Client: The target is the acetolactate synthase small subunit from Spirochaeta lutea, possibly one domain of it: MHKERALKSQSKHLVSVYVQDGPGVSIRIALVFARRGYNIESFVGSETNKPGFSLVNIVASGDQEVLHQIINQLNRLVNVLEAREIDPKQTLQRELVLFKVNVDAEQRPEAVMIAQAAGCEIIEVLPEYISLQCVGTSEKIDGVVRIFSDFGIRELMRTGKVFLSR

The starting binder is a nanobody: EVQLVESGGGLVQAGESLRLSCAASGSTLIFYFAGWYRQPPGKQREGVAAILSDGNAYYAESVKGRFAISKANAKNTVYLQMNSLRPEDTAVYYCKVIDRDGAYWGQGTQVTVSS

Computed backbone of the complex, before any changes:
Amino acid sequence: MHKERALKSQSKHLVSVYVQDGPGVSIRIALVFARRGYNIESFVGSETNKPGFSLVNIVASGDQEVLHQIINQLNRLVNVLEAREIDPKQTLQRELVLFKVNVDAEQRPEAVMIAQAAGCEIIEVLPEYISLQCVGTSEKIDGVVRIFSDFGIRELMRTGKVFLSR
Amino acid sequence: EVQLVESGGGLVQAGESLRLSCAASGSTLIFYFAGWYRQPPGKQREGVAAILSDGNAYYAESVKGRFAISKANAKNTVYLQMNSLRPEDTAVYYCKVIDRDGAYWGQGTQVTVSS
Repeated sequence: MHKERALKSQSKHLVSVYVQDGPGVSIRIALVFARRGYNIESFVGSETNKPGFSLVNIVASGDQEVLHQIINQLNRLVNVLEAREIDPKQTLQRELVLFKVNVDAEQRPEAVMIAQAAGCEIIEVLPEYISLQCVGTSEKIDGVVRIFSDFGIRELMRTGKVFLSR
Repeated sequence: EVQLVESGGGLVQAGESLRLSCAASGSTLIFYFAGWYRQPPGKQREGVAAILSDGNAYYAESVKGRFAISKANAKNTVYLQMNSLRPEDTAVYYCKVIDRDGAYWGQGTQVTVSS
């Protein structure tokens, strides 16, 4: 099992699913992945510029051969107009994080310096913490969260990847 | 474990320049963050300059236009060029580096600026 999983390479896959809105569409999409043993890392859906139609951005990890079966099954769903894998190198991709960082008056100047260097927006400043927004690639967000971990992160919420094909 | 070796401190006269170096030894690292901090006599440590993995840099207002932070990834080294030094820049200067595995501090180097 170790050898077989290593050879198959558990890798991240970006999947775009264009759907006509309707009850239960999101659950049906998620089940296609779950029944095939794929782990969904993020699932982001939003109405498009065309009312009644949504784009679902999924980041999932698993075997490349199984992914083809997943894409085929997604395309057979009644509300799905198109499902396809997106090449990460051909993607406009962004993610947003909101987080609160523990800082007292002594630490605050350092935290502000780091936030400004990272291009974070400082949303609020309170005696015991500051609230920050950062927008960027997932890799940038990972780095920013790691940097602020030394201060202690009180709360954190990430959106997951939003992506469009180039 | 990563070790940070600072160098370049010393005694200089006001208006002169110094270049501080912070070399990381041990395993090769991908820095998320590298920064210079200073502790003036009798005061708390304060941030001076920072550089992120993408090359974006930030400076404390008191040093903007005089100090420049840079990195040499091939040498695992972070630099602080300090120009137009003033007596109020006198402090112990510390290097901090953050990577995936942790945060590391150097032991500090003394910078003394005489009037």

Consultant: All structures and outcomes here are computed predictions, untested by experiment.

Client: Numbering sequentially along each chain, the first round makes binder mutations Tyr32Lys/Leu52Met/Tyr58Lys, in CDR1 and CDR2. Would that be a step backward?

Consultant: The starting binder has no reliable placement, so its contacts are unknown. But yes, predicted binding worsens. The variant cannot be placed either, leaving the cause open.

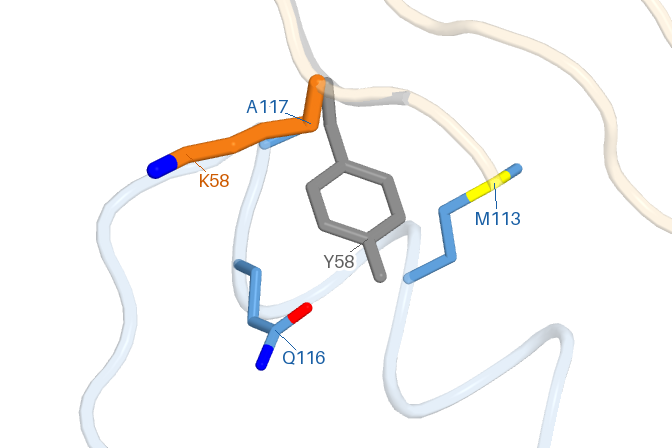
Tyr58Lys, with the old side chain gray, the new one orange, and target Met113, Gln116 and Ala117 blue. Dashes in these pictures mark polar contacts in a single prediction; the text counts only contacts that most of the models share.

Client: Is Leu52Gln/Ile98Arg, in CDR2 and CDR3, an upgrade?

Consultant: No, a predicted downgrade, again without a trustworthy pose. Losing two hydrophobic side chains may hurt.

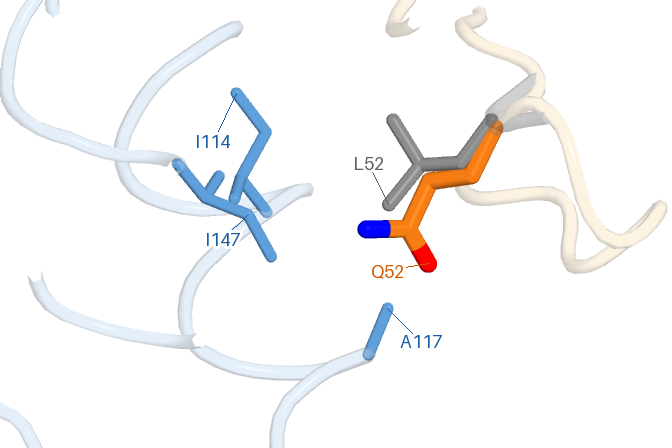
Leu52Gln near target Ile114, Ala117 and Ile147, with the old binder overlaid on the new pose.

Client: Is Tyr58Ile/Lys96Met, in those same loops, an upgrade or a downgrade?

Consultant: A downgrade, as modelled, with no dependable contacts to explain it.

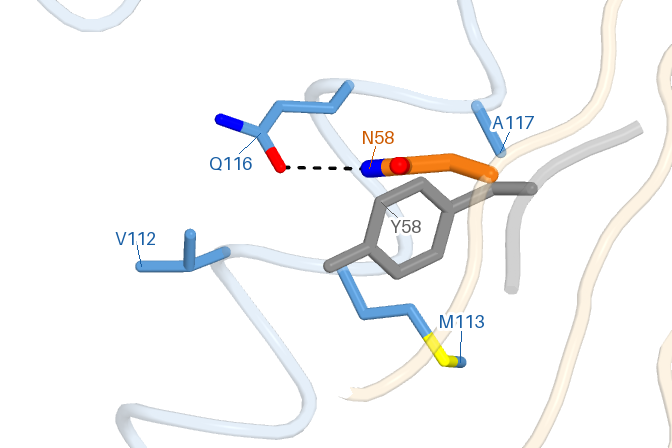
Tyr58Asn near target Val112, Met113, Gln116 and Ala117.

Client: Going back to the round just before that one, does Tyr32Asn/Leu52Asn/Tyr58Asn, in CDR1 and CDR2, favour binding or disfavour it?

Consultant: It is predicted to disfavour it. Small polar amides offer less surface to bury, but without a settled pose that is conjecture. The starting binder remains the incumbent.

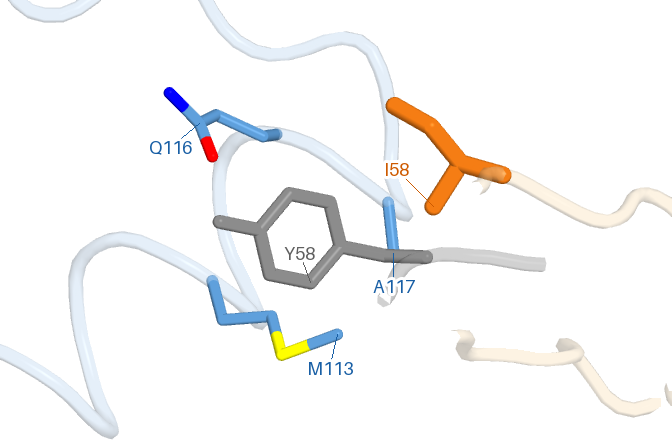
Tyr58Ile near target Met113, Gln116 and Ala117.

Client: Would Tyr58Ile/Ala103Thr, in CDR2 and CDR3, be considered affinity-maturing?

Consultant: Yes, predicted affinity matures greatly, making this the incumbent. A pose emerges: Ile58 rests against the target's helical residues Met113, Ile114 and Ala117, while Thr103 hydrogen-bonds to target Arg146 and Asp150. Threonine's hydroxyl plausibly anchors CDR3 as alanine could not. Tyr58Ile lost when paired with Lys96Met, so its partner matters, but neither mutation is tested alone.

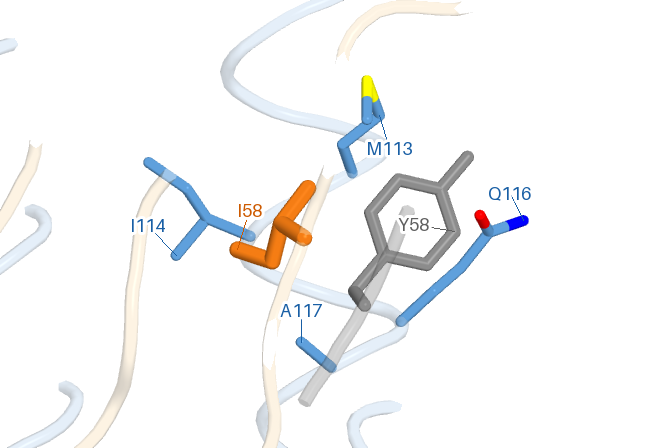
Tyr58Ile near target Met113, Ile114, Gln116 and Ala117.

Client: In CDR2, Ala57 has no steady contact; in CDR3, Asp99 makes a backbone hydrogen bond to target Arg146. Your verdict on Ala57Thr/Asp99Arg: help, hindrance or neither?

Consultant: A predicted help, and both carry forward. Thr57 still lacks steady contact and Arg99 keeps the backbone bond, so contacts do not explain the gain.

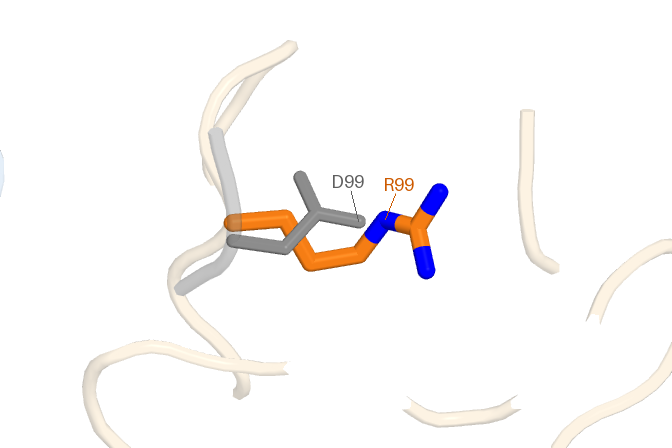
Asp99Arg, with no target residue close enough to draw.

Client: Leu52 lies against target Ala117 and Ala118, Asn56 hydrogen-bonds to that Ala117's backbone, and Gly102's backbone bonds to target Arg146. Would Leu52Tyr/Asn56Met/Gly102Gln be a step backward?

Consultant: Yes, modelled binding worsens sharply, and the pose becomes uncertain. Tyrosine may crowd the alanines, though any of the three could be responsible.

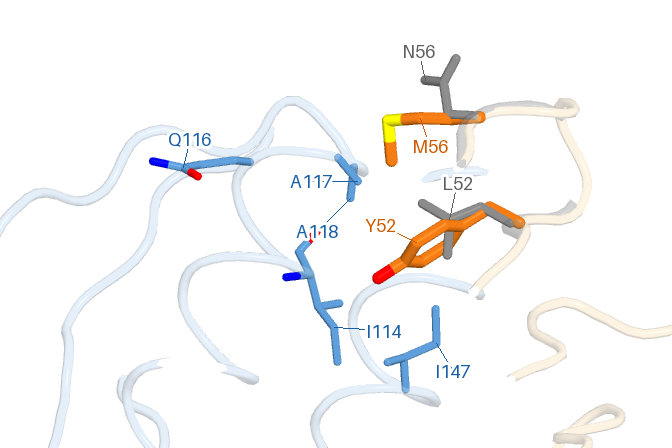
Leu52Tyr/Asn56Met overlaid on the earlier pose, near target Gln116, Ala117, Ala118 and Ile147.

Client: Tyr32 covers target Gly143, Arg146 and Ile147, and Arg99 has its backbone bond. Is Tyr32Phe/Arg99Tyr an upgrade?

Consultant: No, a computed downgrade. Both positions keep their contacts; elsewhere, binder Arg100 gains a salt bridge with target Asp142, while Gly102 loses its bond to target Arg146. The missing hydroxyl at 32 or charge at 99 might matter.

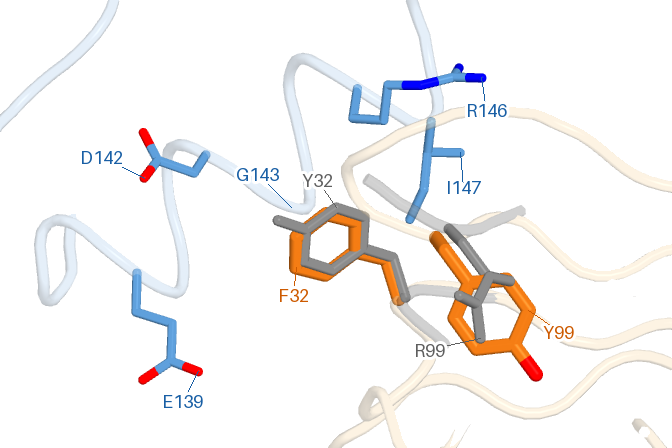
Tyr32Phe/Arg99Tyr near target Asp142, Gly143, Arg146 and Ile147.

Client: Tyr32His/Asn56Val alters that same ring and the asparagine bonded to target Ala117. Upgrade or downgrade?

Consultant: A large predicted downgrade, with no reliable pose left. The smaller, more polar histidine may cover target Gly143 and Ile147 poorly, although valine's share cannot be separated.

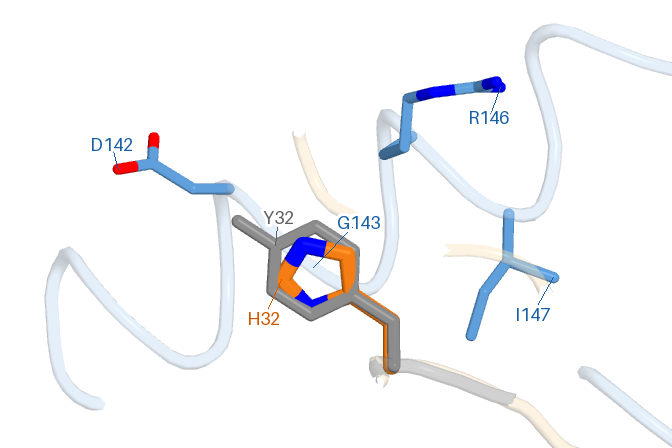
Tyr32His near target Asp142, Gly143, Arg146 and Ile147.

Client: Starting from those same contacts, does Tyr32Ala/Asn56Tyr favour binding or disfavour it?

Consultant: It strongly disfavours predicted binding, and placement is again uncertain. Glycine leaves a flat spot on a helix that a ring can cover, and alanine probably falls short. Bulk at 56 could also hurt.

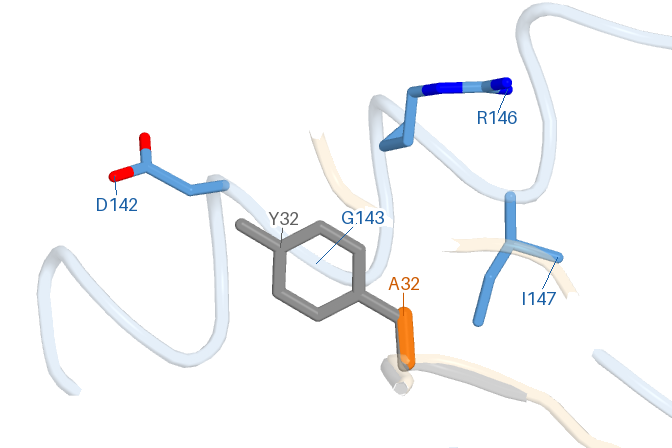
Tyr32Ala overlaid on the earlier pose, near target Asp142, Gly143, Arg146 and Ile147.

Client: Leu52 meets the two target alanines, while CDR3's Lys96 and Arg100 only graze target Asp150 and Arg146, respectively. Would Leu52Tyr/Lys96His/Arg100Trp mature affinity?

Consultant: No, it severely erodes expected affinity, and no clear pose survives. Both variants with Tyr52 fare badly, suggesting limited room there, though neither isolates it.

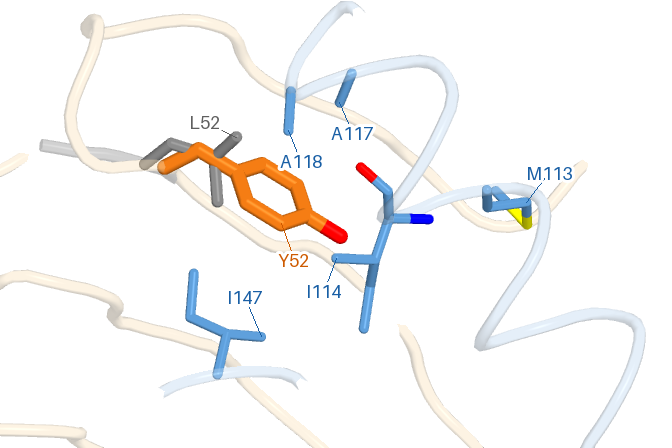
Leu52Tyr overlaid on the earlier pose, near target Ile114, Ala117, Ala118 and Ile147.

Client: Asn56 bonds to target Ala117, Ile58 sits on the target's Met113 patch, and Ile98 meets target Arg146 and Ile147. What is your verdict on Asn56Ser/Ile58Leu/Ile98Val?

Consultant: A hindrance, by prediction. Leu58 and Val98 keep the same partners, while Ser56 merely brushes Ala117. The lost hydrogen bond or a poorer hydrophobic fit may cost something, with no new contact to compensate.

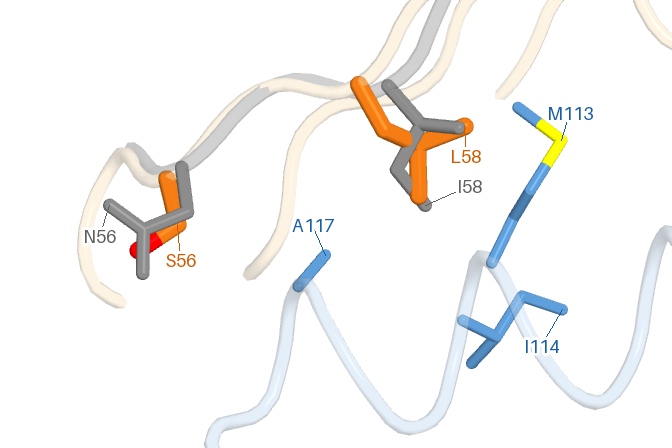
Asn56Ser/Ile58Leu near target Met113, Ile114 and Ala117.

Client: Asn56Gly/Ile58Gly/Asp101Tyr removes those two CDR2 side chains and replaces a CDR3 aspartate that lacks steady contact. A step backward?

Consultant: No, a predicted step forward, and the new incumbent. The glycines only skim the target, as Tyr101 skims its Arg146, and binder Gly102 loses its bond. However, binder Ala50 now meets target Met113, Leu52 reaches target Ile147, and Asp54 forms a salt bridge with target Lys140. The glycines may let CDR2 settle closer, repaying the lost contacts, though Tyr101 could contribute.

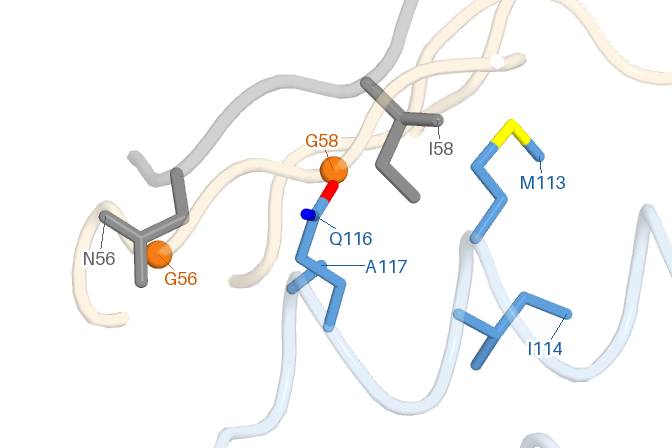
Asn56Gly/Ile58Gly near target Met113, Ile114, Gln116 and Ala117.

Client: Leu52 now touches target Ala117, Ala118 and Ile147, CDR2's Tyr59 has a backbone bond to target Gln116, and Ile98 lies against target Arg146 and Ile147. Is Leu52Ile/Tyr59His/Ile98Tyr an upgrade?

Consultant: No, a steep computed downgrade. His59 keeps the bond and Tyr98 adds target Asp150, but Ile52 loses Ile147. Isoleucine's earlier branching or tyrosine's bulk may spoil the fit around that residue.

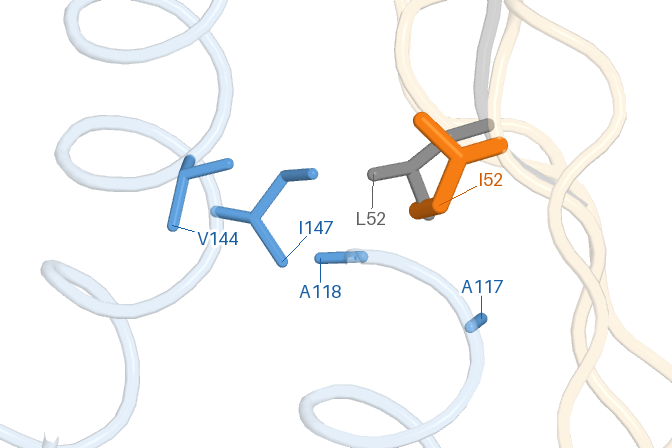
Leu52Ile near target Ala117, Ala118, Val144 and Ile147.

Client: Thr57 and Gly58 lightly touch target Gln116 and Ala117, and Gly58 also grazes target Met113. Is Thr57Leu/Gly58Leu an upgrade or a downgrade?

Consultant: A large downgrade in predicted binding. Leu57 only brushes target Ala117, while Leu58 fills the Met113 patch. Binder Tyr32 gains target Asp142 and Gly102 regains its bond, but Ala50, Leu52 and Tyr59 lose their links to target Met113, Ile147 and Gln116, respectively. The added bulk probably props CDR2 away.

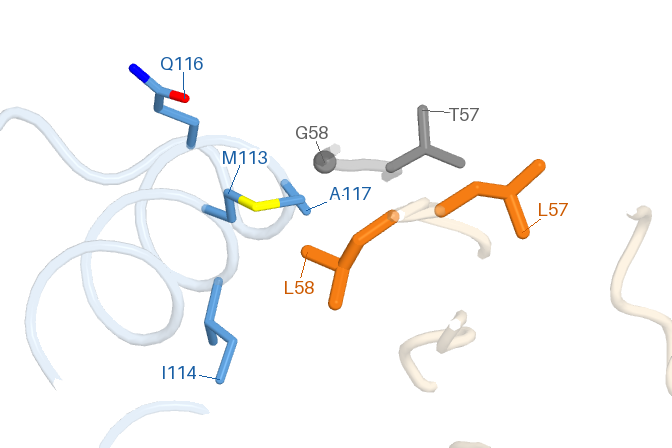
Thr57Leu/Gly58Leu near target Met113, Ile114, Gln116 and Ala117.

Client: In CDR1, Phe33 nestles against target Ile114 and Ile147, while Ala34 has no steady contact. Is Phe33Leu/Ala34Ser a help, a hindrance or neither?

Consultant: Neither, really, as modelled, so the incumbent stays. Leu33 reaches both isoleucines, although binder Ala50 loses target Met113. Hydrophobicity seems to matter more than a ring here.

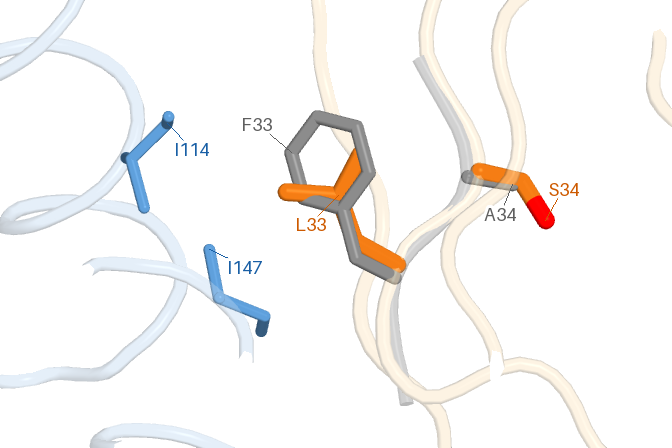
Phe33Leu/Ala34Ser near target Ile114 and Ile147.

Client: Which design comes out best?

Consultant: The one carrying Asn56Gly/Ala57Thr/Tyr58Gly/Asp99Arg/Asp101Tyr/Ala103Thr, with a confidently modelled interface and far better predicted binding than the start: EVQLVESGGGLVQAGESLRLSCAASGSTLIFYFAGWYRQPPGKQREGVAAILSDGGTGYAESVKGRFAISKANAKNTVYLQMNSLRPEDTAVYYCKVIRRYGTYWGQGTQVTVSS

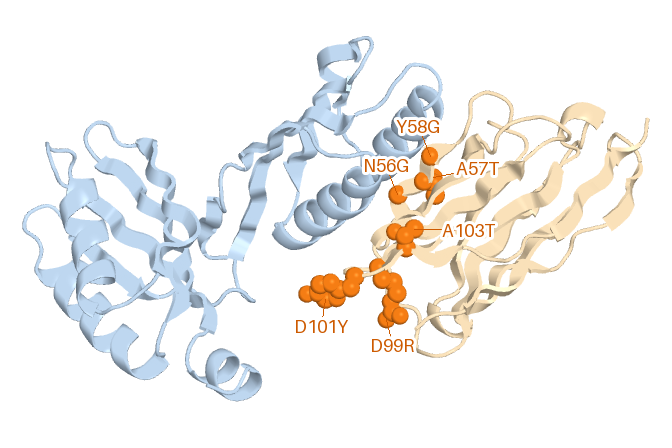
The final complex, with the target pale blue, the binder pale orange, and side chains differing from the start as orange spheres.

Client: What does this target want from a binder?

Consultant: The predictions favour hydrophobic cover for its helical surface around Ile114, Ala117 and Ile147. The binder supplies that with tyrosine at 32, phenylalanine or perhaps leucine at 33, leucine at 52 and isoleucine at 98. Glycines at 56 and 58 appear to let CDR2 approach, bringing Ala50 against target Met113.

Polar contacts surround this core. Binder Asp54 pairs with target Lys140, Lys96 and framework Tyr37 engage target Glu110, and Thr103 bonds to target Arg146 and Asp150. Backbone bonds join binder Tyr59 to target Gln116, and binder Arg99 and Arg100 to target Arg146.

The predictions argue against shrinking Tyr32, replacing Leu52 or Ile98, or putting leucines at 57 and 58. Every round combines mutations, so these preferences remain inferences.